Shaping a nanobody against a DUF305 protein

The target is a DUF305 domain-containing protein from Phytohabitans. Its site is a mostly helical surface where nonpolar patches lie among charged side chains.

Target sequence: MSRWLLLSLLLLVGCSAAPAARPSTSDPPAAATDVMFLQMLLPHHRQGVELAGLGRTRGTRTDLTLLAAAIESTQRDEVETMSGWLREAGAPETAPPATDGADPHAAHGGLPGTSAVEIAALHASTGTEFERRFLTTMMSHQGDAIRLAKMELASGKDPRIRAFATRIELSRVAQLEQMQHLLDTAT

Starting nanobody: QVQLQESGGGLVQAGGSLRLSCTTSGFSGIIDTDSWFRQAPGEEREFVGAINEILDLTDYADSVKGRFTISRDNAKNTFYLQMNSLKTEDTAVYYCAKHRRLLKGLKREDPDYWGQGTQVTVSS

Predicted structure:
């Protein structure tokens, strides 16, 4: 008899019990980490789409506008993917506030994002100052995505979501290198 | 403008431990390389260690490897130098520093920003 060692033996004994068992409250379950990652990254990604759109429309250097357009398009697709997984999980797109009013993300370094002050400074800038601010703002934004991906890879369990987090980490490191080059060659 | 402020220096006996903190203000950057340097009286400033969490890179001077550890708390915009098994030759002014450039390897290049320094004195 094949087991799980062979999954089939465990299915014979524990099949009906596994989906009925509820995780204890001592540690977040694996599903909770996956959901929290998506809930933190999704609104961050929507902000990233908006920031990338500014670079696409307001940049003057062709290599900068092409990179911004690629980021915008890719992250829009990633938003759809994450939204779909949250829908499958029956989870909202953002975590509800804790009952004591505490930030539910404080244990993970807080909710990432570009501040309203940084966004206002970007909108107020022009020309080469805009492009330098855009690059530094977008690099910091994408670094936050890498940090979130590392959190999922450390504790997440869903193989689809882990594979997605790996792609985020690798692609965003490549984007940081491209943006650093653009920043180094800014006039 | 980025500003760096060290704290946690003081007098400690050889074999003891001390943790230095560097709180940053101005711009929040997570692509920065965070580093520590030290300067003993009459000597040039020397590299102690650096970390870049985004690139999973760490580097330490040979004289402190295994005794010193750099860590970061992004929620507090603070990074740390944990110093264990302190020796009298570790006596120096310690400076925290940041590189704003994404360094592909942790080259011991001059940082872009410096703290004001905190004295560490290790007595025998």
């Amino acid at each position: 008899m094949s087991r799980w060692l062979l999954l089939s033996l465990l299915l014979l004994v524990g099949c009906s019990a596994a989906p009925a068992a509820r995780p204890s409250t001592s540690d977040p379950p694996a599903a909770a980490t996956d959901v929290m990652f998506l809930q933190m990254l999704l609104p961050h990604h929507r902000q990233g789409v908006e920031l990338a759109g500014l670079g696409r429309t307001r940049g003057t250097r062709t290599d900068l506008t092409l990179l911004a357009a690629a980021i915008e398009s890719t992250q829009r697709d990633e938003v759809e993917t994450m939204s779909g997984w949250l829908r499958e999980a029956g989870a909202p797109e953002t975590a509800p506030p804790a009952t004591d009013g505490a930030d539910p993300h404080a244990a993970h370094g807080g909710l990432p994002g570009t501040s309203a002050v940084e966004i206002a400074a970007l909108h107020a800038s022009t020309g080469t100052e805009f492009e330098r601010r855009f690059l530094t703002t977008m690099m910091s934004h994408q670094g936050d995505a890498i940090r979130l991906a590392k959190m999922e890879l450390a504790s997440g369990k869903d193989p689809r979501i882990r594979a997605f987090a790996t792609r985020i980490e690798l692609s965003r490191v490549a984007q940081l290198e491209q943006m650093q080059h653009l920043l180094d060659t800014a006039t | 403008q980025v500003q760096l402020q060290e704290s946690g220096g003081g007098l400690v006996q050889a074999g003891g431990s001390l943790r230095l903190s560097c709180t940053t203000s101005g711009f929040s950057g997570i692509i920065d390389t965070d580093s520590w340097f030290r300067q003993a009286p009459g000597e040039e400033r020397e590299f102690v260690g650096a970390i870049n969490e985004i690139l999973d890179l760490t580097d330490y001077a040979d004289s402190v490897k295994g005794r010193f550890t750099i860590s970061r708390d992004n929620a507090k915009n603070t990074f740390y130098l944990q110093m264990n098994s302190l020796k009298t030759e570790d006596t120096a002014v310690y400076y925290c520093a940041k590189h704003r450039r994404l360094l592909k390897g942790l080259k011991r290049e001059d940082p872009d920003y410096w703290g004001q320094g905190t004295q560490v004195t290790v007595s025998s």

Every structure and outcome here comes from computation rather than measurement. Residues are numbered sequentially along each chain, not by an antibody scheme. Each step changes the binder, starting from the running best.

At the outset, the binder's CDR1 sets I30 against target G143 and R147, and I31 against target M139 and L176. In CDR2, I54 covers target G143 and I146, while D56 pairs with target K150. In CDR3, L102 lies across target L176, E177 and Q180.

Would I30T, D56W and R101Y make predicted binding better or worse? I30 rests on target G143 and R147, D56 forms its salt bridge to target K150 near the like-charged E169, and R101 in CDR3 grazes target Q180. Worse than the starting design. The variant cannot be placed reliably, so its contacts are unknown. Trading a salt bridge for a bulky tryptophan is one plausible cost.

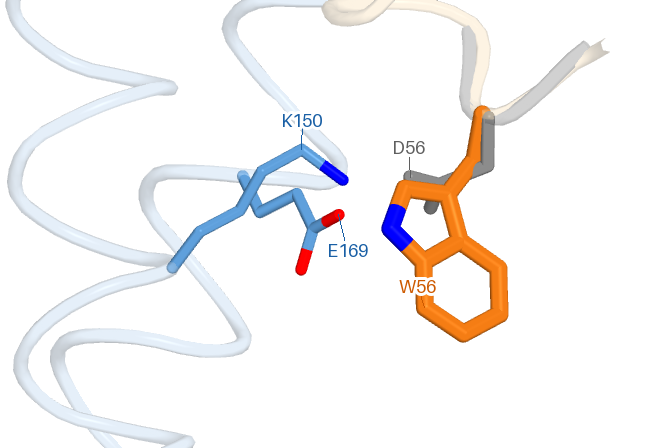
D56W is overlaid on the earlier pose near target K150 and E169, with the old side chain gray, the new one orange and target residues blue. Only one of the repeated predictions is pictured each time, with dashes for its possible hydrogen bonds; some don't hold up in repeat predictions, and the text doesn't count them.

How does a variant with S28K and L102Q compare in predicted affinity? S28 in CDR1 brushes target S140, while L102 adds a backbone hydrogen bond to target Q180 to its packing. It falls short of the running best, and no dependable pose emerges. Polar glutamine may be a poor substitute for leucine beside target L176.

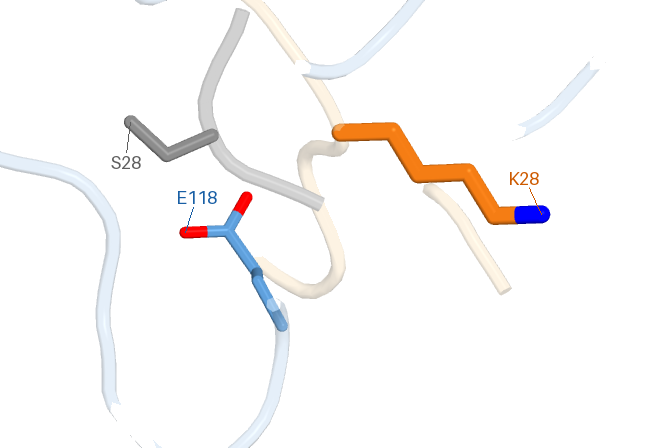
S28K is overlaid on the earlier pose, with target E118.

If I introduce I30H, L55W and K104Y, does predicted binding go down? I30 meets target G143 and R147, L55 in CDR2 just reaches target V173, and K104 in CDR3 leans on target E177. Yes, it drops. The binder's placement becomes uncertain, perhaps because the new rings are hard to accommodate.

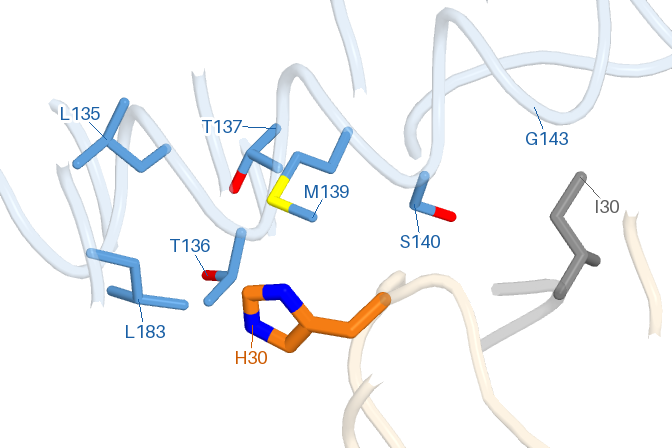
I30H is overlaid on the earlier pose near target T136, M139, S140 and G143.

Would G29R, D32Y and L57R be expected to strengthen or weaken binding? G29 and D32 sit in CDR1 and L57 in CDR2, none in steady contact with the target. The prediction is stronger binding, and all three changes carry forward.

R29 forms a salt bridge with target D144 and a hydrogen bond to the backbone of target G113. R57 pairs with target E177, while Y32 finds no lasting partner. Elsewhere, binder I54 gains contact with target R147, and I30 leaves target G143 and R147. The long, positive arginines probably help by reaching acidic groups, though no change is tested alone.

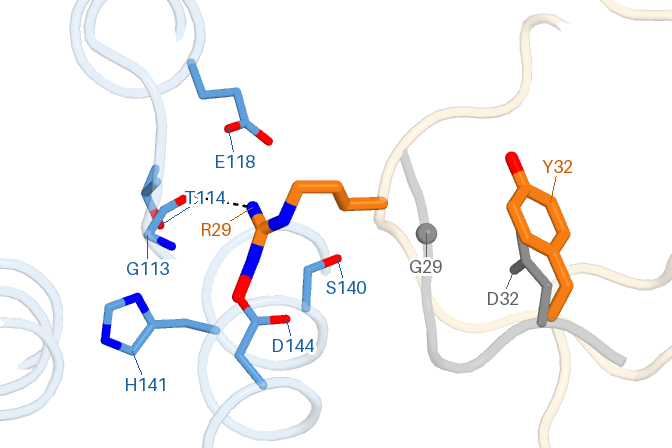
G29R and D32Y are shown with target G113, E118, S140 and D144.

Where do I30T, I54L and L102W leave the modelled affinity? I30 now only skims target S140, I54 covers target G143, I146 and R147, and L102 sits on target L176, E177 and Q180. Far below that of the running best. There is no trustworthy pose to inspect, but tryptophan may be too large for the space L102 fills.

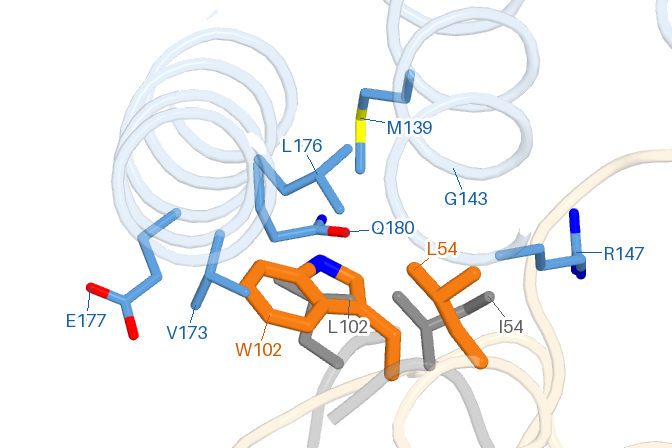
I54L and L102W appear with target G143, R147, L176 and Q180.

If I make I54T, D56S and L102V, does computed binding fall? The backbone of I54 and the side chain of D56 both engage target K150, and L102 lies against the helix bearing target L176. Yes, sharply, and the pose is unresolved. Smaller side chains could give up nonpolar contact, and serine cannot replace aspartate's charge.

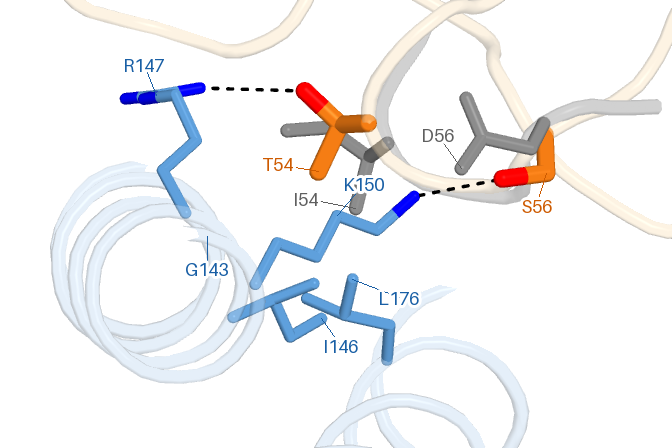
I54T and D56S are shown beside target G143, I146, R147 and K150.

Is a variant with I54Q, R57K and R101E predicted to bind better or worse? I54 rests against target I146, R57 pairs with target E177, and R101 now pairs with target D184. Much worse, with no clear placement. Glutamate at 101 may repel target D184, and glutamine at 54 would put a polar group on a largely nonpolar patch.

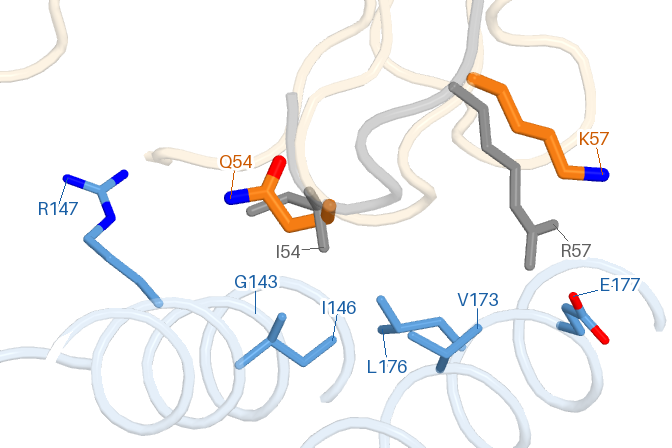
I54Q and R57K appear with target I146, R147, V173 and E177.

How does expected affinity compare after R29Y, I54L and L55D? R29 holds target D144 and G113, I54 covers the patch around target G143, and L55 rests on target V173. It falls far short, and the new contacts cannot be read. Likely costs are the loss of arginine's charge and the arrival of an acid beside a target valine.

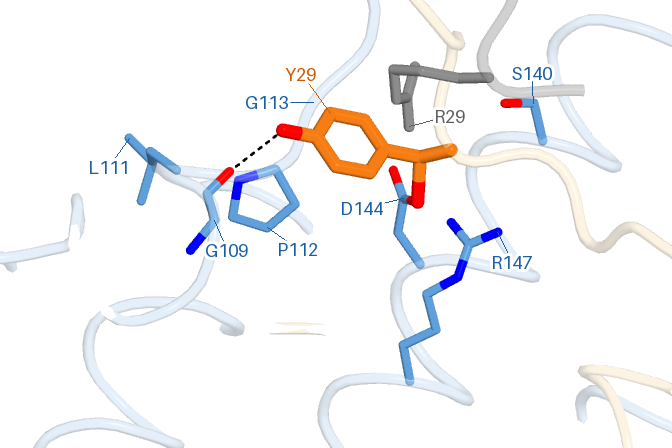
R29Y is shown among target G113, S140, D144 and R147.

Does modelled binding go down with I31L and I54D? I31 touches target L176, and I54 lies over target G143, I146 and R147. Yes, steeply, leaving no reliable pose. Burying aspartate against a nonpolar surface is usually costly, though the altered branching at 31 may also matter.

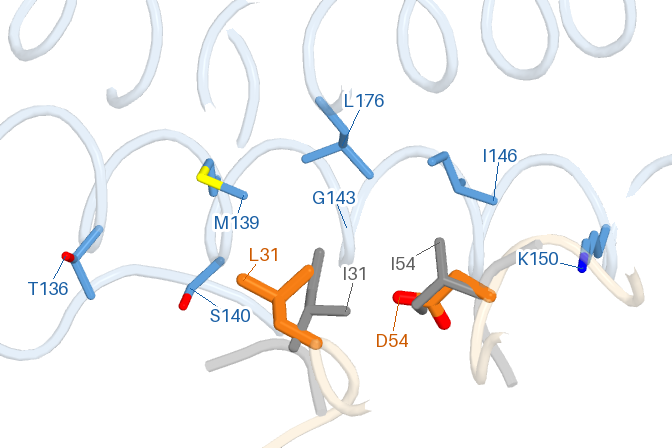
I54D and I31L appear with target M139, G143, I146 and L176.

Would I30L, D56W and L102Y help or hurt predicted binding? I30 lightly contacts target S140, D56 pairs with target K150, and L102 meets target L176, E177 and Q180. They hurt it badly, and the binder finds no settled position. The aromatic replacements may crowd the interface while sacrificing the pairing with target K150.

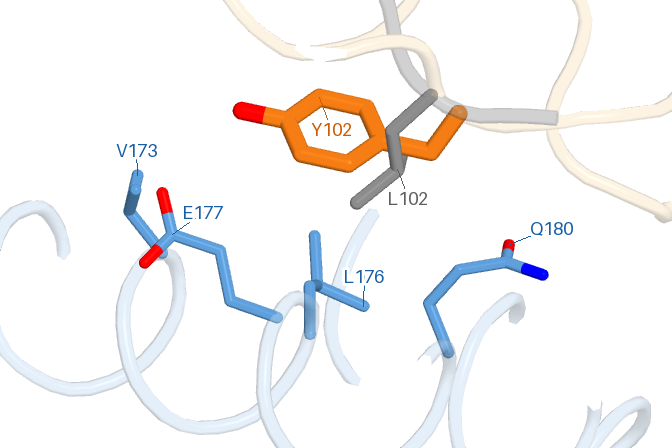
L102Y is shown with target V173, L176, E177 and Q180.

How does the I31M, E53P and R100Y variant fare in computed affinity? I31 contacts target L176, E53 in CDR2 has a salt bridge to target R147, and R100 in CDR3 grazes target Q180. It trails the running best by a wide margin. With the pose uncertain, the cause is a guess: proline may distort CDR2, or methionine may fit poorly at 31.

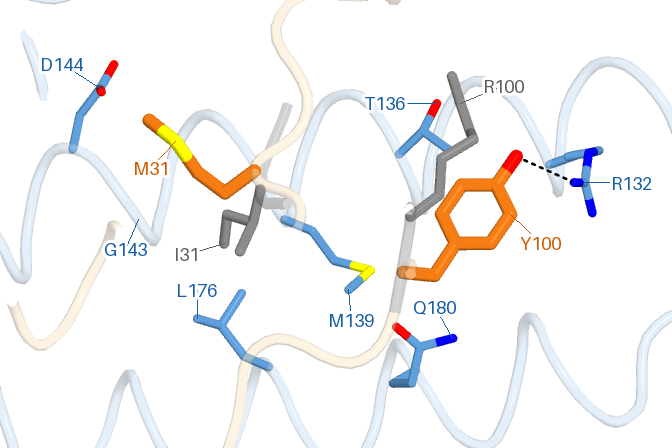
I31M and R100Y appear with target T136, M139, L176 and Q180.

If I introduce R29K, I30T and L102N, is binding expected to drop? R29 engages target D144 and G113, I30 brushes target S140, and L102 sits against target L176 and its neighbours. Yes, by a lot, and no credible pose remains. Asparagine lacks leucine's nonpolar bulk, and lysine may not reproduce arginine's hydrogen bonding despite keeping its charge.

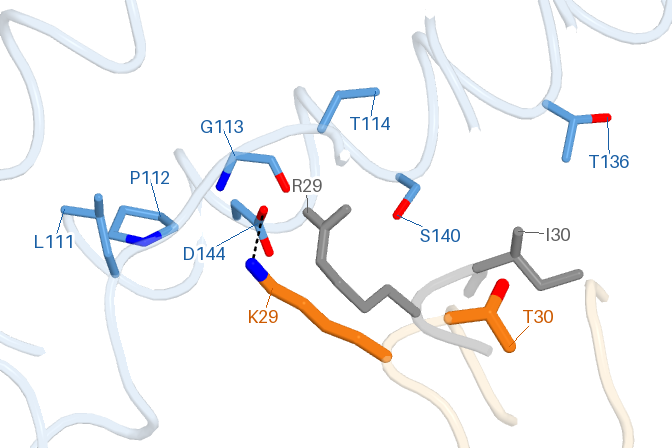
R29K and I30T are shown near target G113, T136, S140 and D144.

Would I31L, E53W and L102M give better or worse modelled binding? I31 and L102 both touch target L176, and E53 pairs with target R147. Far worse, with no firm placement. The contacts around target L176 may demand particular shapes, but tryptophan at 53 could equally be responsible.

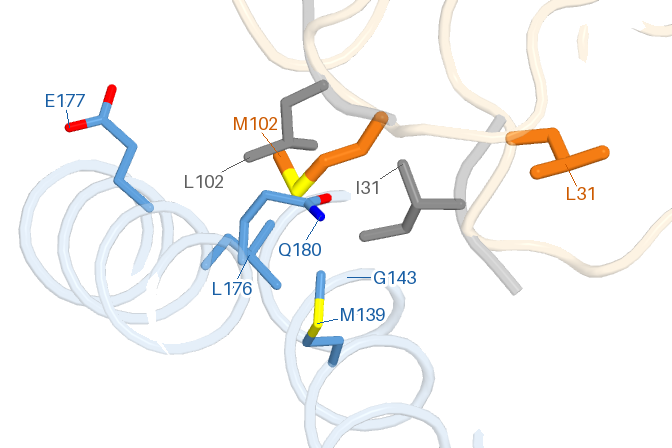
L102M and I31L appear with target M139, L176, E177 and Q180.

How does predicted affinity compare with I30S, I54L and R100F in place? I30 and R100 make only glancing contact with target S140 and Q180 respectively, while I54 covers target G143, I146 and R147. The variant outperforms the running best and replaces it.

F100 settles against target T136 and M139, suggesting that its ring makes use of nonpolar surface the arginine missed. L54 keeps target G143 and I146 and the backbone hydrogen bond to target K150. S30 just reaches target G143 and R147, and R29 gains contact with target S140. Since leucine works at 54 here, the earlier losses involving I54L probably owe more to the accompanying changes.

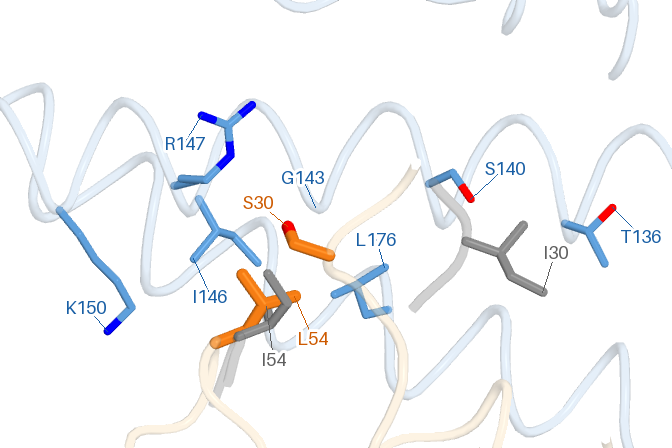
I54L and I30S are shown with target S140, G143, I146, R147 and K150.

Does computed binding decline if I add R29N, I31L and L102R? R29 now has salt bridges to target E118 and D144, while I31 and L102 share target L176. Yes, heavily, and the pose is no longer dependable. Asparagine cannot keep those charge pairs, and arginine at 102 may spoil a nonpolar contact even with target E177 nearby.

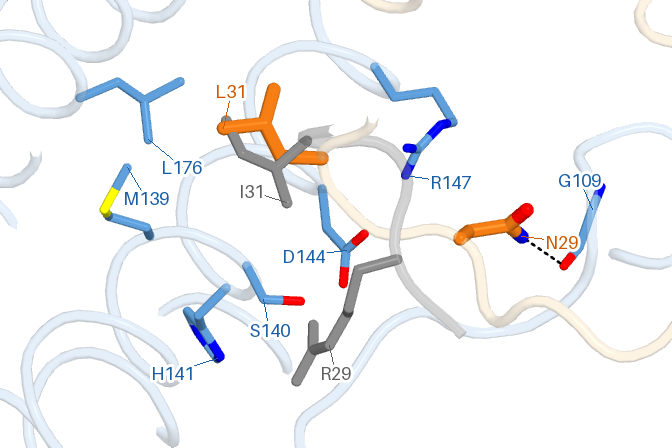
R29N and I31L appear with target M139, S140, D144 and L176.

Is the E53D and H99V variant expected to bind better or worse? E53 by now only brushes target K150, and H99 in CDR3 has no steady target partner. Better, so both changes are kept. D53 forms a salt bridge with target R147, and binder I31 gains contact with target S140. The shorter acid may position its charge more suitably, although V99 could contribute through loop shape.

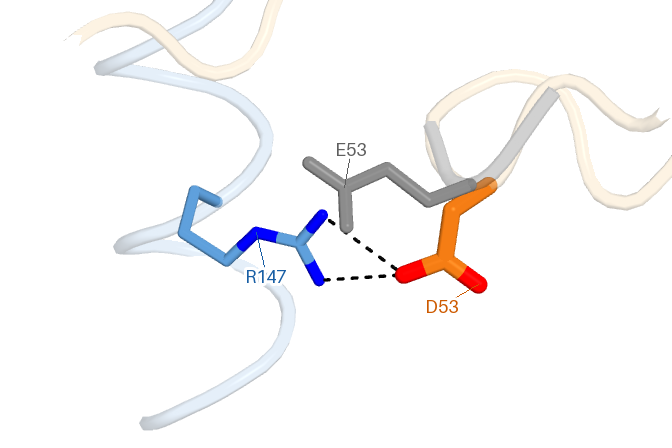
E53D is shown with target R147.

How do D53N, L55M and D56E compare with the running best in modelled affinity? D53 pairs with target R147, L55 rests on target V173, and D56 pairs with target K150. The variant falls short. N53 loses the salt bridge and merely grazes target K150. M55 touches target V173 and E177, while E56 keeps its pairing with target K150 and stays near target E169. The missing charge at 53 is a plausible cause, though it is not isolated.

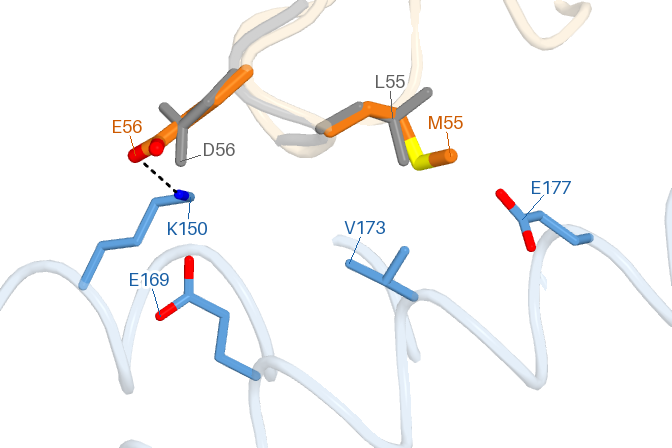
D56E and L55M appear with target K150, E169, V173 and E177.

If I introduce S28V, L106I and R108P, does predicted binding go down? None of the old residues, S28 in CDR1 or L106 and R108 in CDR3, steadily touches the target. No, it goes up, and the changes are kept. The new residues make no lasting target contact either. Binder I31 loses target M139, L55 loses target V173, and D53 loses its salt bridge to target R147. The contacts do not explain the gain, though proline might stiffen CDR3 helpfully.

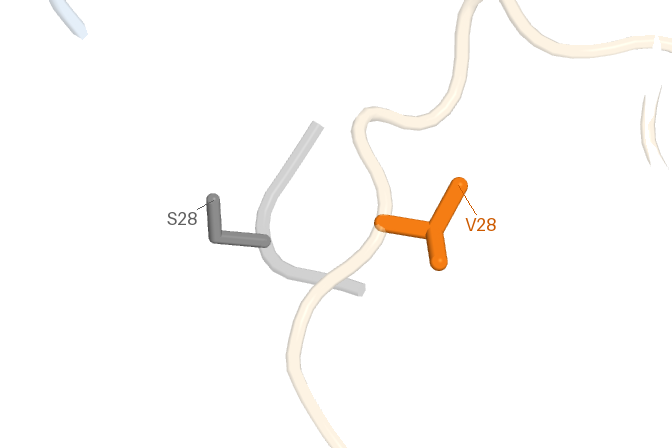
S28V is shown with the old binder overlaid on the new pose and no target residue near enough to draw.

That variant is the overall best, with a confidently modelled interface and predicted binding far better than at the start. It carries S28V, G29R, I30S, D32Y, E53D, I54L, L57R, H99V, R100F, L106I and R108P.

Final nanobody: QVQLQESGGGLVQAGGSLRLSCTTSGFVRSIYTDSWFRQAPGEEREFVGAINDLLDRTDYADSVKGRFTISRDNAKNTFYLQMNSLKTEDTAVYYCAKVFRLLKGIKPEDPDYWGQGTQVTVSS

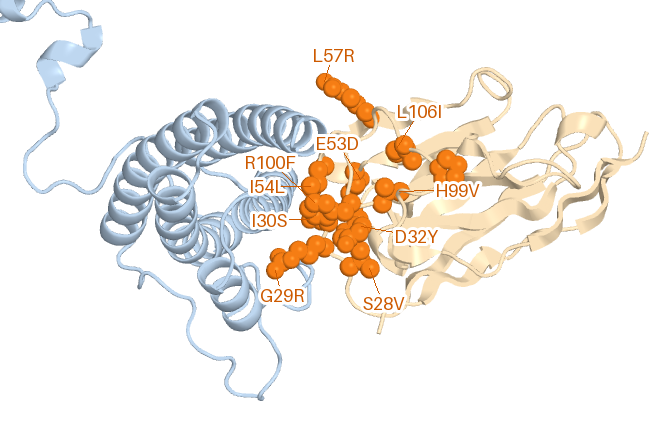
The final complex shows the target in pale blue and the binder in pale orange, with side chains that differ from the start as orange spheres.

So what does this target want from a binder? The predictions favor a nonpolar centre: I31 on target L176, L54 on target G143, I146 and R147, and F100 on target T136 and M139. L102 completes it, lying along target L176, E177 and Q180 with a backbone hydrogen bond to the last. Around that centre they favor complementary charges, with R29 facing target E118 (or D144 in earlier poses), D56 facing target K150, R57 facing target E177 and R101 facing target D184. Aspartate at binder position 53 also looks useful, although its salt bridge does not persist.

Because the changes come in groups, the cautions are inferences. Every variant that replaces binder I31, D56 or L102 fares worse in the predictions, as does every one that removes arginine from 29, 57 or 101. Position 54 accepts isoleucine or leucine, while variants with polar or acidic side chains there lose heavily. The predictions favor preserving those shapes and charges and seeking gains at positions that have little or no contact with the target.